# Redesigning a three-helix contact surface against a plasmid stabilization protein

## The target and its site

The target is a plasmid stabilization protein from Alphaproteobacteria; the sequence used here may be one domain of it.

Target sequence: MDWNRRAFFFAAPFSFSGANLARAKPKAHFLRISAMAFEPPPAGLRVGDEIEWINSDGFRHTATARNGDFDLDLMPGRRGRTVLHRPGAIDFYCRYHPSMRGRLDVRG

The site is built mostly from loops. Ser34, Ala35 and Met36 form one stretch, Ser56 to Arg60 a second, Met75 and Pro76 a third, with His97 nearby; Asn55 and Gly77 lie in strands. It offers the exposed ring of Phe59, the greasy side chains of Met36 and Met75, and two charged residues, Asp57 and Arg60.

The binder is a 77-residue minibinder.

Starting design: MRIKRLFRKIFKYLAETIDVKSAEEFKDILAENAMEILDKVLKDEEDRREVIKSMSNLEEFKKQVKLFEEFLKERNQ

This is the structural model for those sequences.
């Protein structure tokens, strides 16, 4: 069955914003843990991007998302990576030091 | 200096009371249990804050790990 209306909606140039179809390549970002704190999260996070978490403290820390998206357990000097799978605000904290917290703002 | 004296108290506690026998054990135990150890060993809150500040820098922490190794060697002579 060939639906004659399918091509009509996609044939209209203004129905397709070219900018919305051209996505930038996934980017790698860094988020350092030091001074018993998460450093400010990077700006411009998008779904598909990667964050490399770096523990620059002498304390064991985790990077733990409250929504369950990630839980990295990092000894001093260790690194771990997460891929951002969904848009929105992601609250995160350290399980060993619950007052250590932050928020990722992820765009689609 | 004050930070050197505070870390020597931590070194003695870990070596003599907990029986830590290597720099690797020191690194792991302190990194995992720092707050409990500091509460146990250092009664003055400002002393604990000073050590936390020092440990909040990886290079300073690595330096203390090496100094603990030297501390153990001195005890075994």

Its second, third and fourth helices face the target. On helix 2, Asp28 and Glu32 reach Met75, Glu32 also forms a salt bridge with Arg60, Ala31 sits against Pro76, and Ala34 touches Phe59. On helix 3, Ile52 and Met55 cover Phe59, while Ser56 meets Ala35. On helix 4, Leu58 and Phe61 share Pro76.

Structures and outcomes alike are computed by prediction models, and no experiment has confirmed any of them. Each design below is compared with the template, meaning the best design so far.

## Ser56Gly

Ser56 lies near the end of binder helix 3, where it rests on the target's Ala35. The replacement removes its side chain.

In the Ser56Gly variant, the binder's predicted hold on the target is much stronger, and this design becomes the template. Gly56 now forms a backbone-to-backbone hydrogen bond with Ala35. Glycine is the smallest residue, so the likely reason is that it lets the two backbones come close.

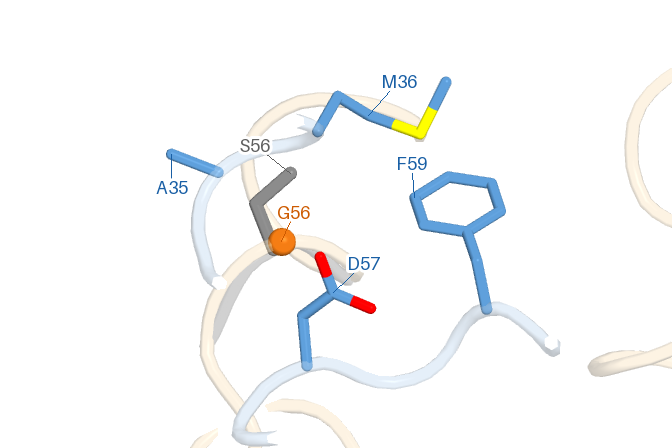
Ser56Gly in close-up, with the old side chain in gray, the new residue in orange and the target's Ala35, Met36, Asp57 and Phe59 in blue. Here and below, any dashes link polar atoms that lie close in one sampled model; the description keeps to bonds found in a majority of the models.

## Ala31Arg with Met55Val

Two contact residues change together. Ala31, on helix 2, pairs backbone to backbone with the target's Arg60 and sits against Pro76. Met55, on helix 3, makes a similar backbone bond to Gly58 and covers Phe59.

Together, Ala31Arg and Met55Val seem to hurt predicted binding badly, so the template stays. The model no longer places the binder with confidence, which leaves no new contacts to read. Arginine is long and charged where alanine was small, a plausible source of trouble, but this pair cannot separate the two effects.

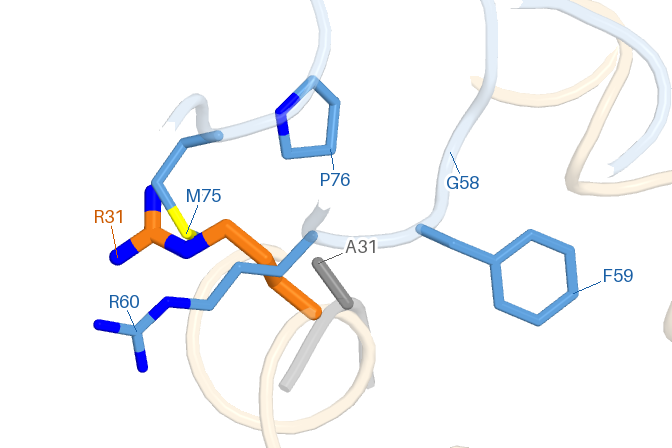
Ala31Arg, laid onto the earlier design's pose, with the target's Gly58, Phe59, Arg60, Met75 and Pro76.

## Met55His

Here Met55 changes alone. In the template it holds Gly58 through its backbone and lays its side chain on Phe59 of the target.

The interface with the target after Met55His is, by prediction, far less stable, and the template is kept. Again no reliable placement emerges. Histidine is more polar than methionine, and probably suits a position facing Phe59 less well.

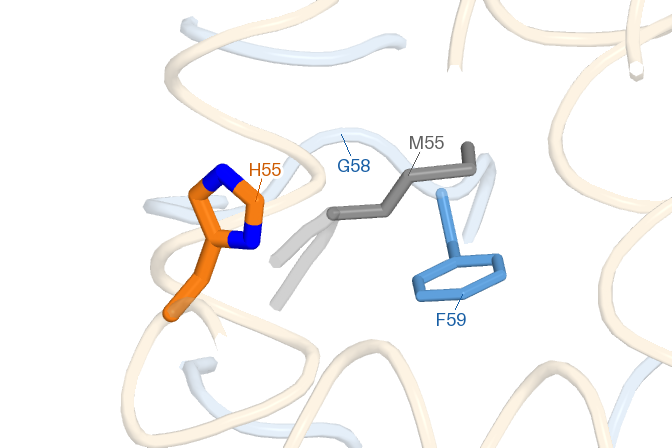
Met55His, laid onto the earlier design's pose, with the target's Gly58 and Phe59.

## Met55Ile with Phe61Leu

Met55 is replaced again, this time by another greasy residue, and Phe61 changes with it. Phe61, on helix 4, touches the target's Gly58 and Pro76.

The binder with Met55Ile and Phe61Leu is predicted to be a much weaker hit than the template, which remains in place. The predicted pose is too uncertain to show what either new side chain does. Leucine lacks phenylalanine's ring, so lost aromatic surface at position 61 may contribute, though the pair leaves this open.

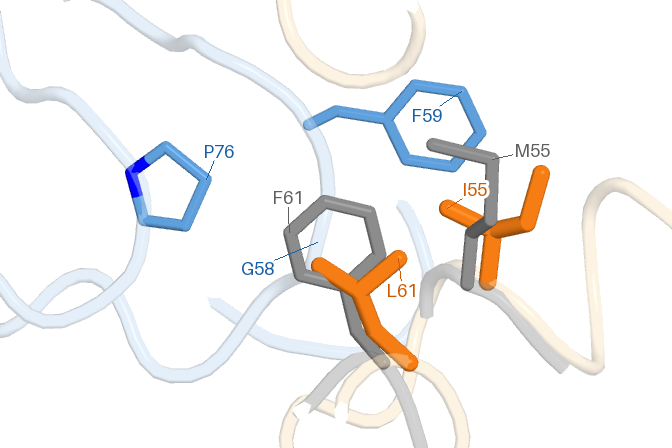
Met55Ile and Phe61Leu, with the target's Gly58, Phe59 and Pro76.

## Glu32Asp

Glu32 sits on helix 2, where its acid group pairs with the target's Arg60 and its side chain lies against Met75. Aspartate keeps the charge on a shorter side chain.

In the Glu32Asp variant, the binder's predicted hold on the target is weaker, and the template does not change. Asp32 keeps the salt bridge and touches Arg60, but its contact with Met75 is gone. The shorter side chain probably cannot serve both neighbours.

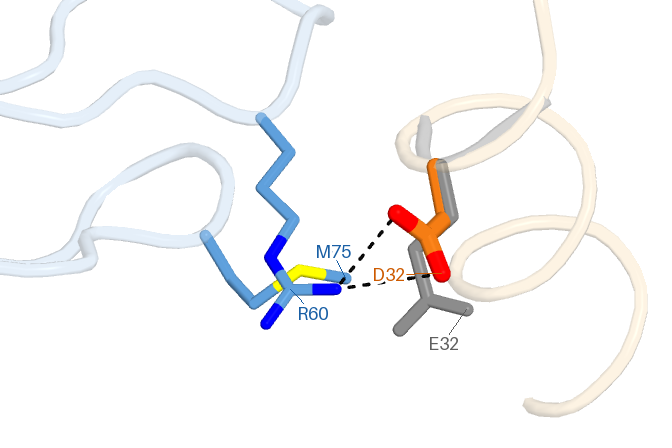
Glu32Asp, with the target's Arg60 and Met75.

## Ala34Gly with Lys63Glu

Ala34, on helix 2, touches the target's Phe59. Lys63, on helix 4, has no steady contact with the target. Both are replaced, one by a smaller residue and the other by one of opposite charge.

Ala34Gly and Lys63Glu together seem to help predicted binding, and the pair is carried into the template. Gly34 now hardly meets Phe59, while Ala31 moves onto that ring; Leu58 loses Gly77 and Phe61 loses Pro76. Glu63 still has no steady contact. These changes do not explain the gain, and neither replacement can claim it alone.

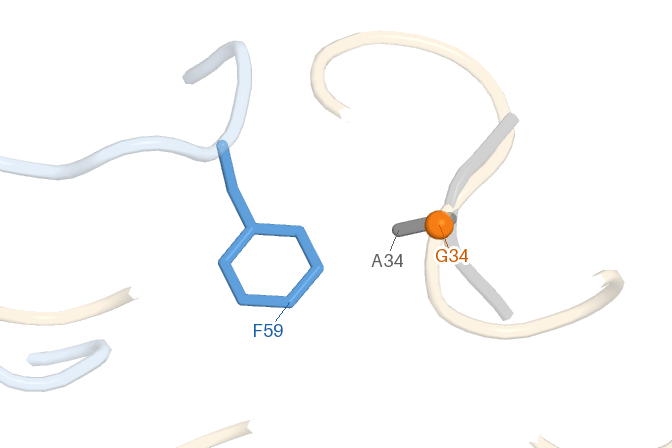
Ala34Gly, with the target's Phe59.

## Ala31Ser with Gly56Ser

Ala31 now touches Phe59 and Pro76 and keeps its backbone bond to Arg60. Gly56 is bonded to Ala35 through the backbone. Both become serine, which returns position 56 to its starting residue.

The interface with the target after this double replacement is predicted to be less stable, so the template stands. Ser31 keeps every contact that Ala31 had. Ser56 keeps the backbone bond and adds side-chain contact with Ala35, and Leu58 regains Gly77. The contacts alone give no reason for the loss, and the two serines are not separated here.

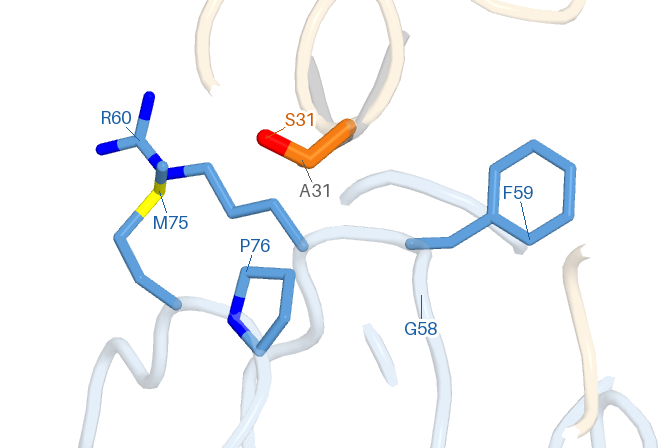
Ala31Ser, with the target's Gly58, Phe59, Arg60, Met75 and Pro76.

## Met35Leu

Met35 lies on helix 2 against the target's Phe59. Leucine is also greasy, but branched.

The binder with Met35Leu is predicted to be a hit comparable to the template, and the replacement is not carried forward. Leu35 stays on Phe59 and also reaches Met36. One greasy side chain appears to stand in for the other.

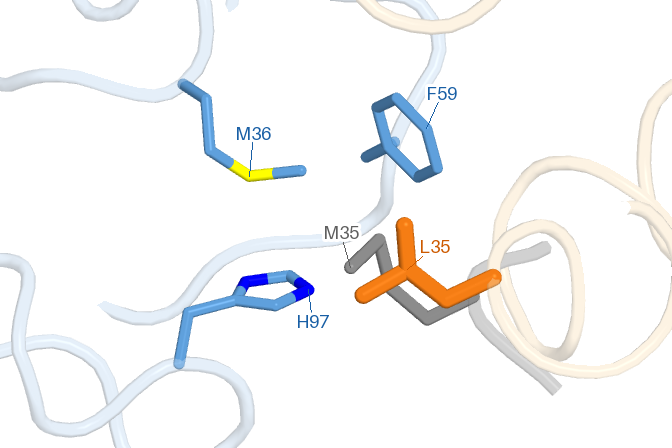
Met35Leu, with the target's Met36, Phe59 and His97.

## Ile52Gly

Ile52, on helix 3, also covers the target's Phe59. Glycine strips away its whole side chain.

In the Ile52Gly variant, the binder's predicted hold on the target is much weaker, and the template is retained. Gly52 makes only marginal contact with Phe59, and Ala31 drops away from the ring as well. Lost greasy surface is the likely cause.

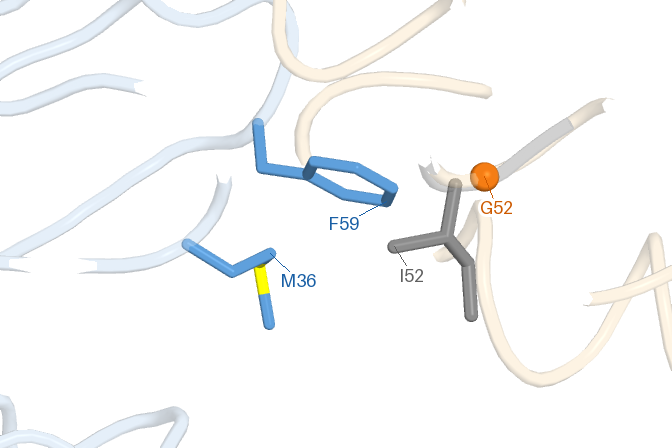
Ile52Gly, with the target's Met36 and Phe59.

## Ala31Leu

Ala31 still touches Phe59 and Pro76 and holds Arg60 through its backbone. Leucine stays greasy but is considerably larger.

Ala31Leu seems to hurt predicted binding severely, leaving the template as it was. The model finds no dependable pose. Since leucine carries no charge, size is the likelier problem: the space beside Ala31 may be too tight.

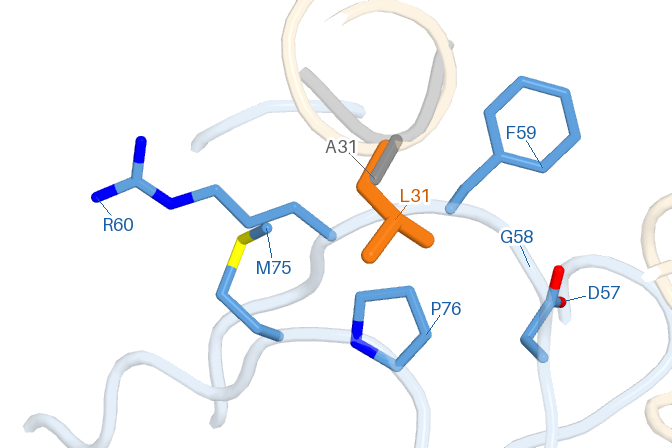
Ala31Leu, laid onto the earlier design's pose, with the target's Asp57, Gly58, Phe59, Arg60, Met75 and Pro76.

## Leu30Phe

Leu30 sits on helix 2 at the edge of the interface, scarcely meeting the target's Phe59. Phenylalanine brings a larger, aromatic side chain.

The interface with the target after Leu30Phe is predicted to be far less stable, and the template holds. Yet Phe30 does settle on Phe59, Glu32 forms a salt bridge with Arg60, Leu58 reaches Gly77 and Phe61 reaches Pro76. Against these gains, Ala31 leaves Phe59 and Leu58 leaves Asp57. The contacts do not account for so large a loss.

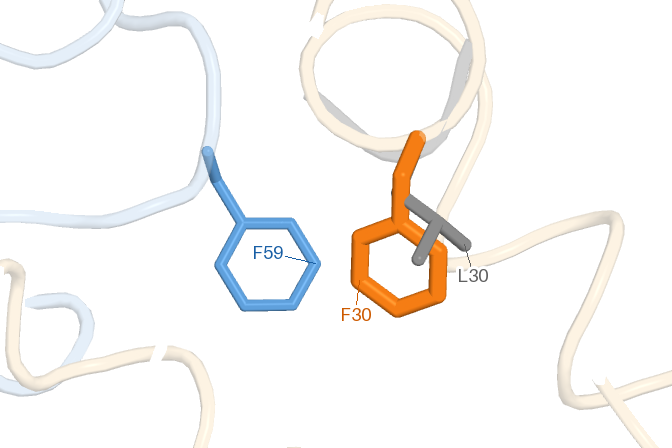
Leu30Phe, with the target's Phe59.

## Leu58His

Leu58 opens helix 4. Its backbone bonds to that of the target's Ser56, and its side chain touches Ser56, Asp57 and Pro76.

The binder with Leu58His is predicted to be about as good a hit as the template, which is kept. His58 has no steady contact of its own. Elsewhere, Met35 gains Met36 and Ile52 gains Ala35 and Met36, while Asp28 loses Met75, Ala31 loses Phe59 and Gly56 loses its bond to Ala35. The new greasy contacts may offset what is lost.

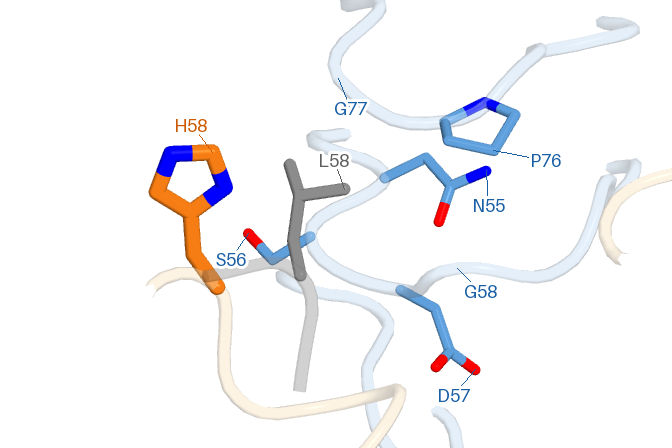
Leu58His, with the target's Asn55, Ser56, Asp57, Gly58, Pro76 and Gly77.

## Met55Ile

This replacement now appears without a partner. Met55 still bonds to Gly58 through its backbone and covers Phe59 of the target.

In the Met55Ile variant, the binder's predicted hold on the target is essentially unchanged, and the template keeps its methionine. Ile55 preserves both contacts and adds Gly58 to its packing, while Glu32 gains a salt bridge with Arg60. Isoleucine is also greasy, which probably explains why it is tolerated.

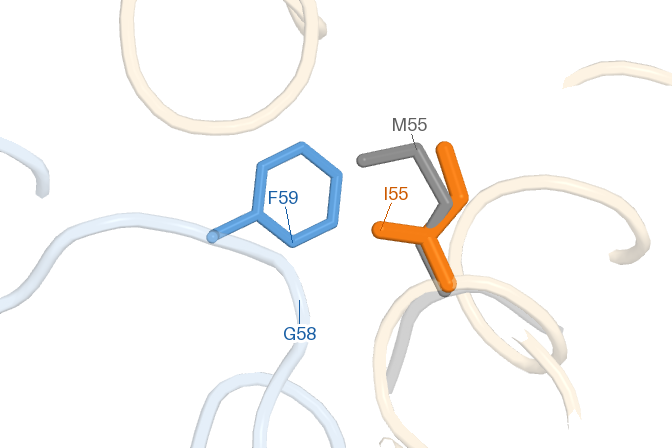
Met55Ile, with the target's Gly58 and Phe59.

## Glu32Tyr

In the current template, Glu32 rests on the target's Met75 without a steady salt bridge to Arg60. Tyrosine trades its charge for a large aromatic ring.

Glu32Tyr seems to help predicted binding, and it enters the template. Tyr32 touches both Arg60 and Met75. Met35 also gains Met36, and Ile52 gains Ala35 and Met36, while Asp28 loses Met75, Ala31 loses Phe59 and Gly56 loses its bond to Ala35. The broader side chain probably helps by covering two neighbours at once.

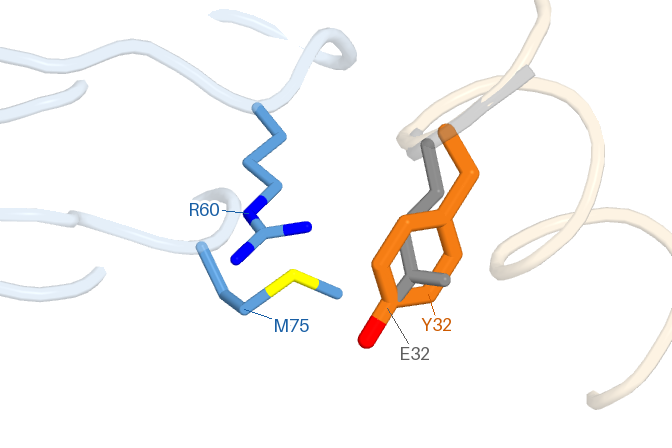
Glu32Tyr, with the target's Arg60 and Met75.

## Gly56Ser

Gly56 now uses its backbone to hydrogen-bond with the target's Asp57. Serine is tested here by itself.

The interface with the target after Gly56Ser is predicted to be far less stable, and glycine stays in the template. Ser56 bonds through its side chain to the backbone of Ala35 and also bonds to Asp57, but Leu58 leaves Asp57 and Phe61 leaves Gly58. Even a small added side chain may disturb this close approach, despite the extra hydrogen bond.

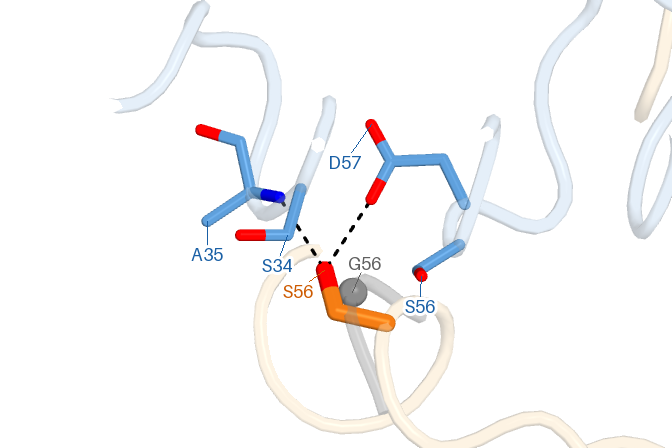
Gly56Ser, with the target's Ser34, Ala35, Ser56 and Asp57.

## Ala31Ser with Tyr32Glu

Ala31 holds Arg60 through its backbone and touches Pro76; Tyr32 covers the target's Arg60 and Met75. The pair puts serine at 31 and restores glutamate at 32.

The binder with both replacements is predicted to be a much weaker hit than the template, which stays. Ser31 keeps the old contacts and adds a side-chain bond to the backbone of Gly58, but Glu32 touches only Met75. Gly56 and Leu58 regain backbone bonds to Ala35 and Ser56, and Leu58 regains Pro76, while Met35 loses Met36 and Ile52 loses Ala35 and Met36. Losing the tyrosine ring is a plausible contributor, though serine's share is unknown.

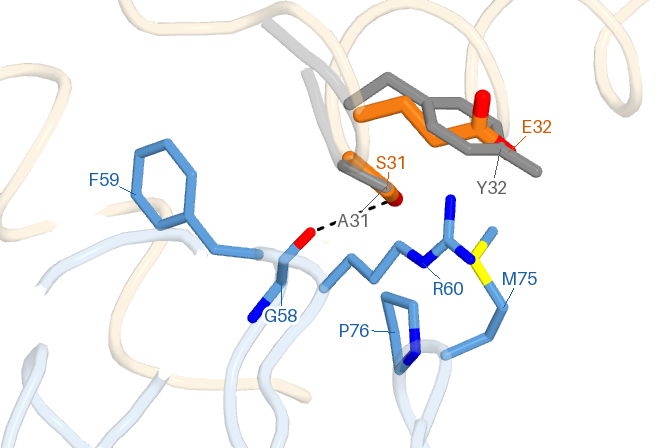
Ala31Ser and Tyr32Glu, with the target's Gly58, Phe59, Arg60, Met75 and Pro76.

## Met35Asn with Gly56Trp

Met35 covers the target's Met36 and Phe59, and Gly56 bonds to Asp57 through its backbone. One becomes polar, the other very large.

In this double variant, the binder's predicted hold on the target is much weaker, and the template is unaltered. No trustworthy pose remains. Tryptophan's bulk at a position that favors glycine is a likely problem, but asparagine may share the blame.

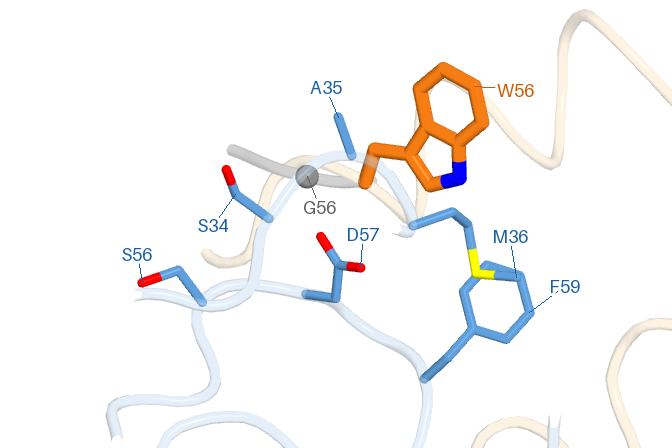
Gly56Trp, with the target's Ser34, Ala35, Met36, Ser56, Asp57 and Phe59.

## Ala31Arg

Arginine returns to position 31, now alone. Ala31 still pairs with Arg60 through its backbone and rests on Pro76.

Ala31Arg seems to hurt predicted binding badly even without a second change, so alanine remains. The pose is again unreliable. Bulk is the likely fault, and a positive charge close to the target's Arg60 may add to it.

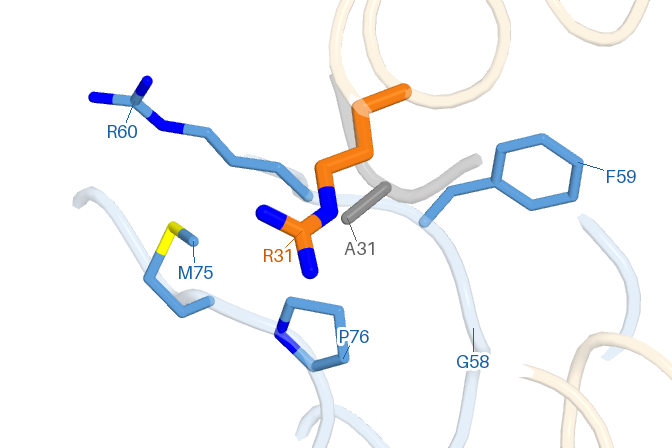
Ala31Arg, with the target's Gly58, Phe59, Arg60, Met75 and Pro76.

## Ala31Gln

Glutamine is long and polar like arginine, but uncharged. It replaces the same Ala31, with the same contacts to Arg60 and Pro76.

The interface with the target after Ala31Gln is predicted to be far less stable, and the template survives intact. No firm placement is found. As charge is absent here, size again looks like the common difficulty.

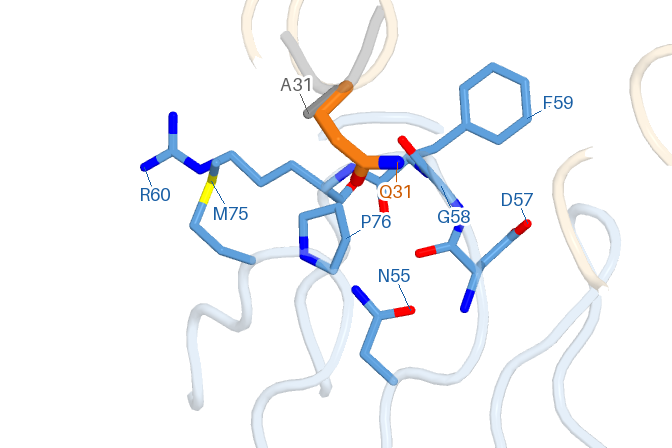
Ala31Gln, laid onto the earlier design's pose, with the target's Asn55, Asp57, Gly58, Phe59, Arg60, Met75 and Pro76.

## The resulting design

The best design carries Ser56Gly, Ala34Gly, Lys63Glu and Glu32Tyr, and is predicted to bind far better than the starting design.

Final design: MRIKRLFRKIFKYLAETIDVKSAEEFKDILAYNGMEILDKVLKDEEDRREVIKSMGNLEEFKEQVKLFEEFLKERNQ

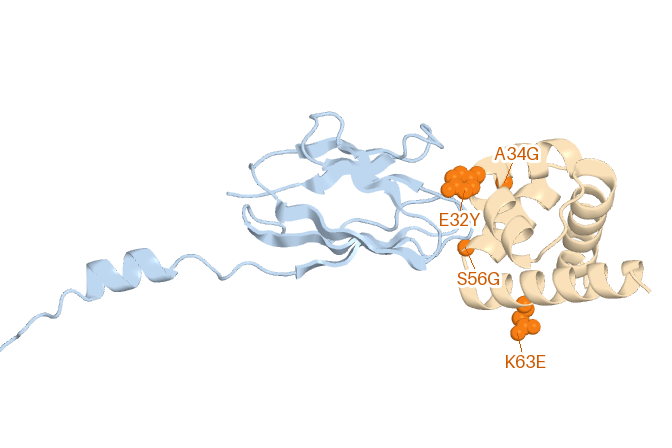
The whole final complex, with the target in pale blue, the binder in pale orange and the side chains that differ from the start as orange spheres.

## What this target wants from a binder

The predictions favor a close, greasy surface around the target's Phe59. Position 52 needs a substantial greasy side chain such as isoleucine; glycine there costs a great deal. Position 55 accepts methionine or isoleucine, but not histidine. Position 35 accepts methionine or leucine, while asparagine was tried only beside a tryptophan at 56 and remains unresolved.

Where the backbones run close, small residues are favored. Position 56 prefers glycine to serine in both directions of the exchange. Position 31 prefers alanine: leucine, arginine and glutamine all fare far worse, and serine, tried only in company, has no clear verdict.

Position 32 favors a broad aromatic side chain that covers both Arg60 and Met75. Tyrosine improves on glutamate, and shortening the acid to aspartate weakens the design it was tried in.

Other positions call for caution. Glycine at 34 and glutamate at 63 help as a pair, with no way to divide the credit. Leucine at 58 can give way to histidine at little cost. Phenylalanine at 61 is best kept, since its one replacement came in a failing pair. At position 30, phenylalanine gains contact with Phe59 yet fares far worse, a reminder that an added contact does not guarantee a better predicted interface.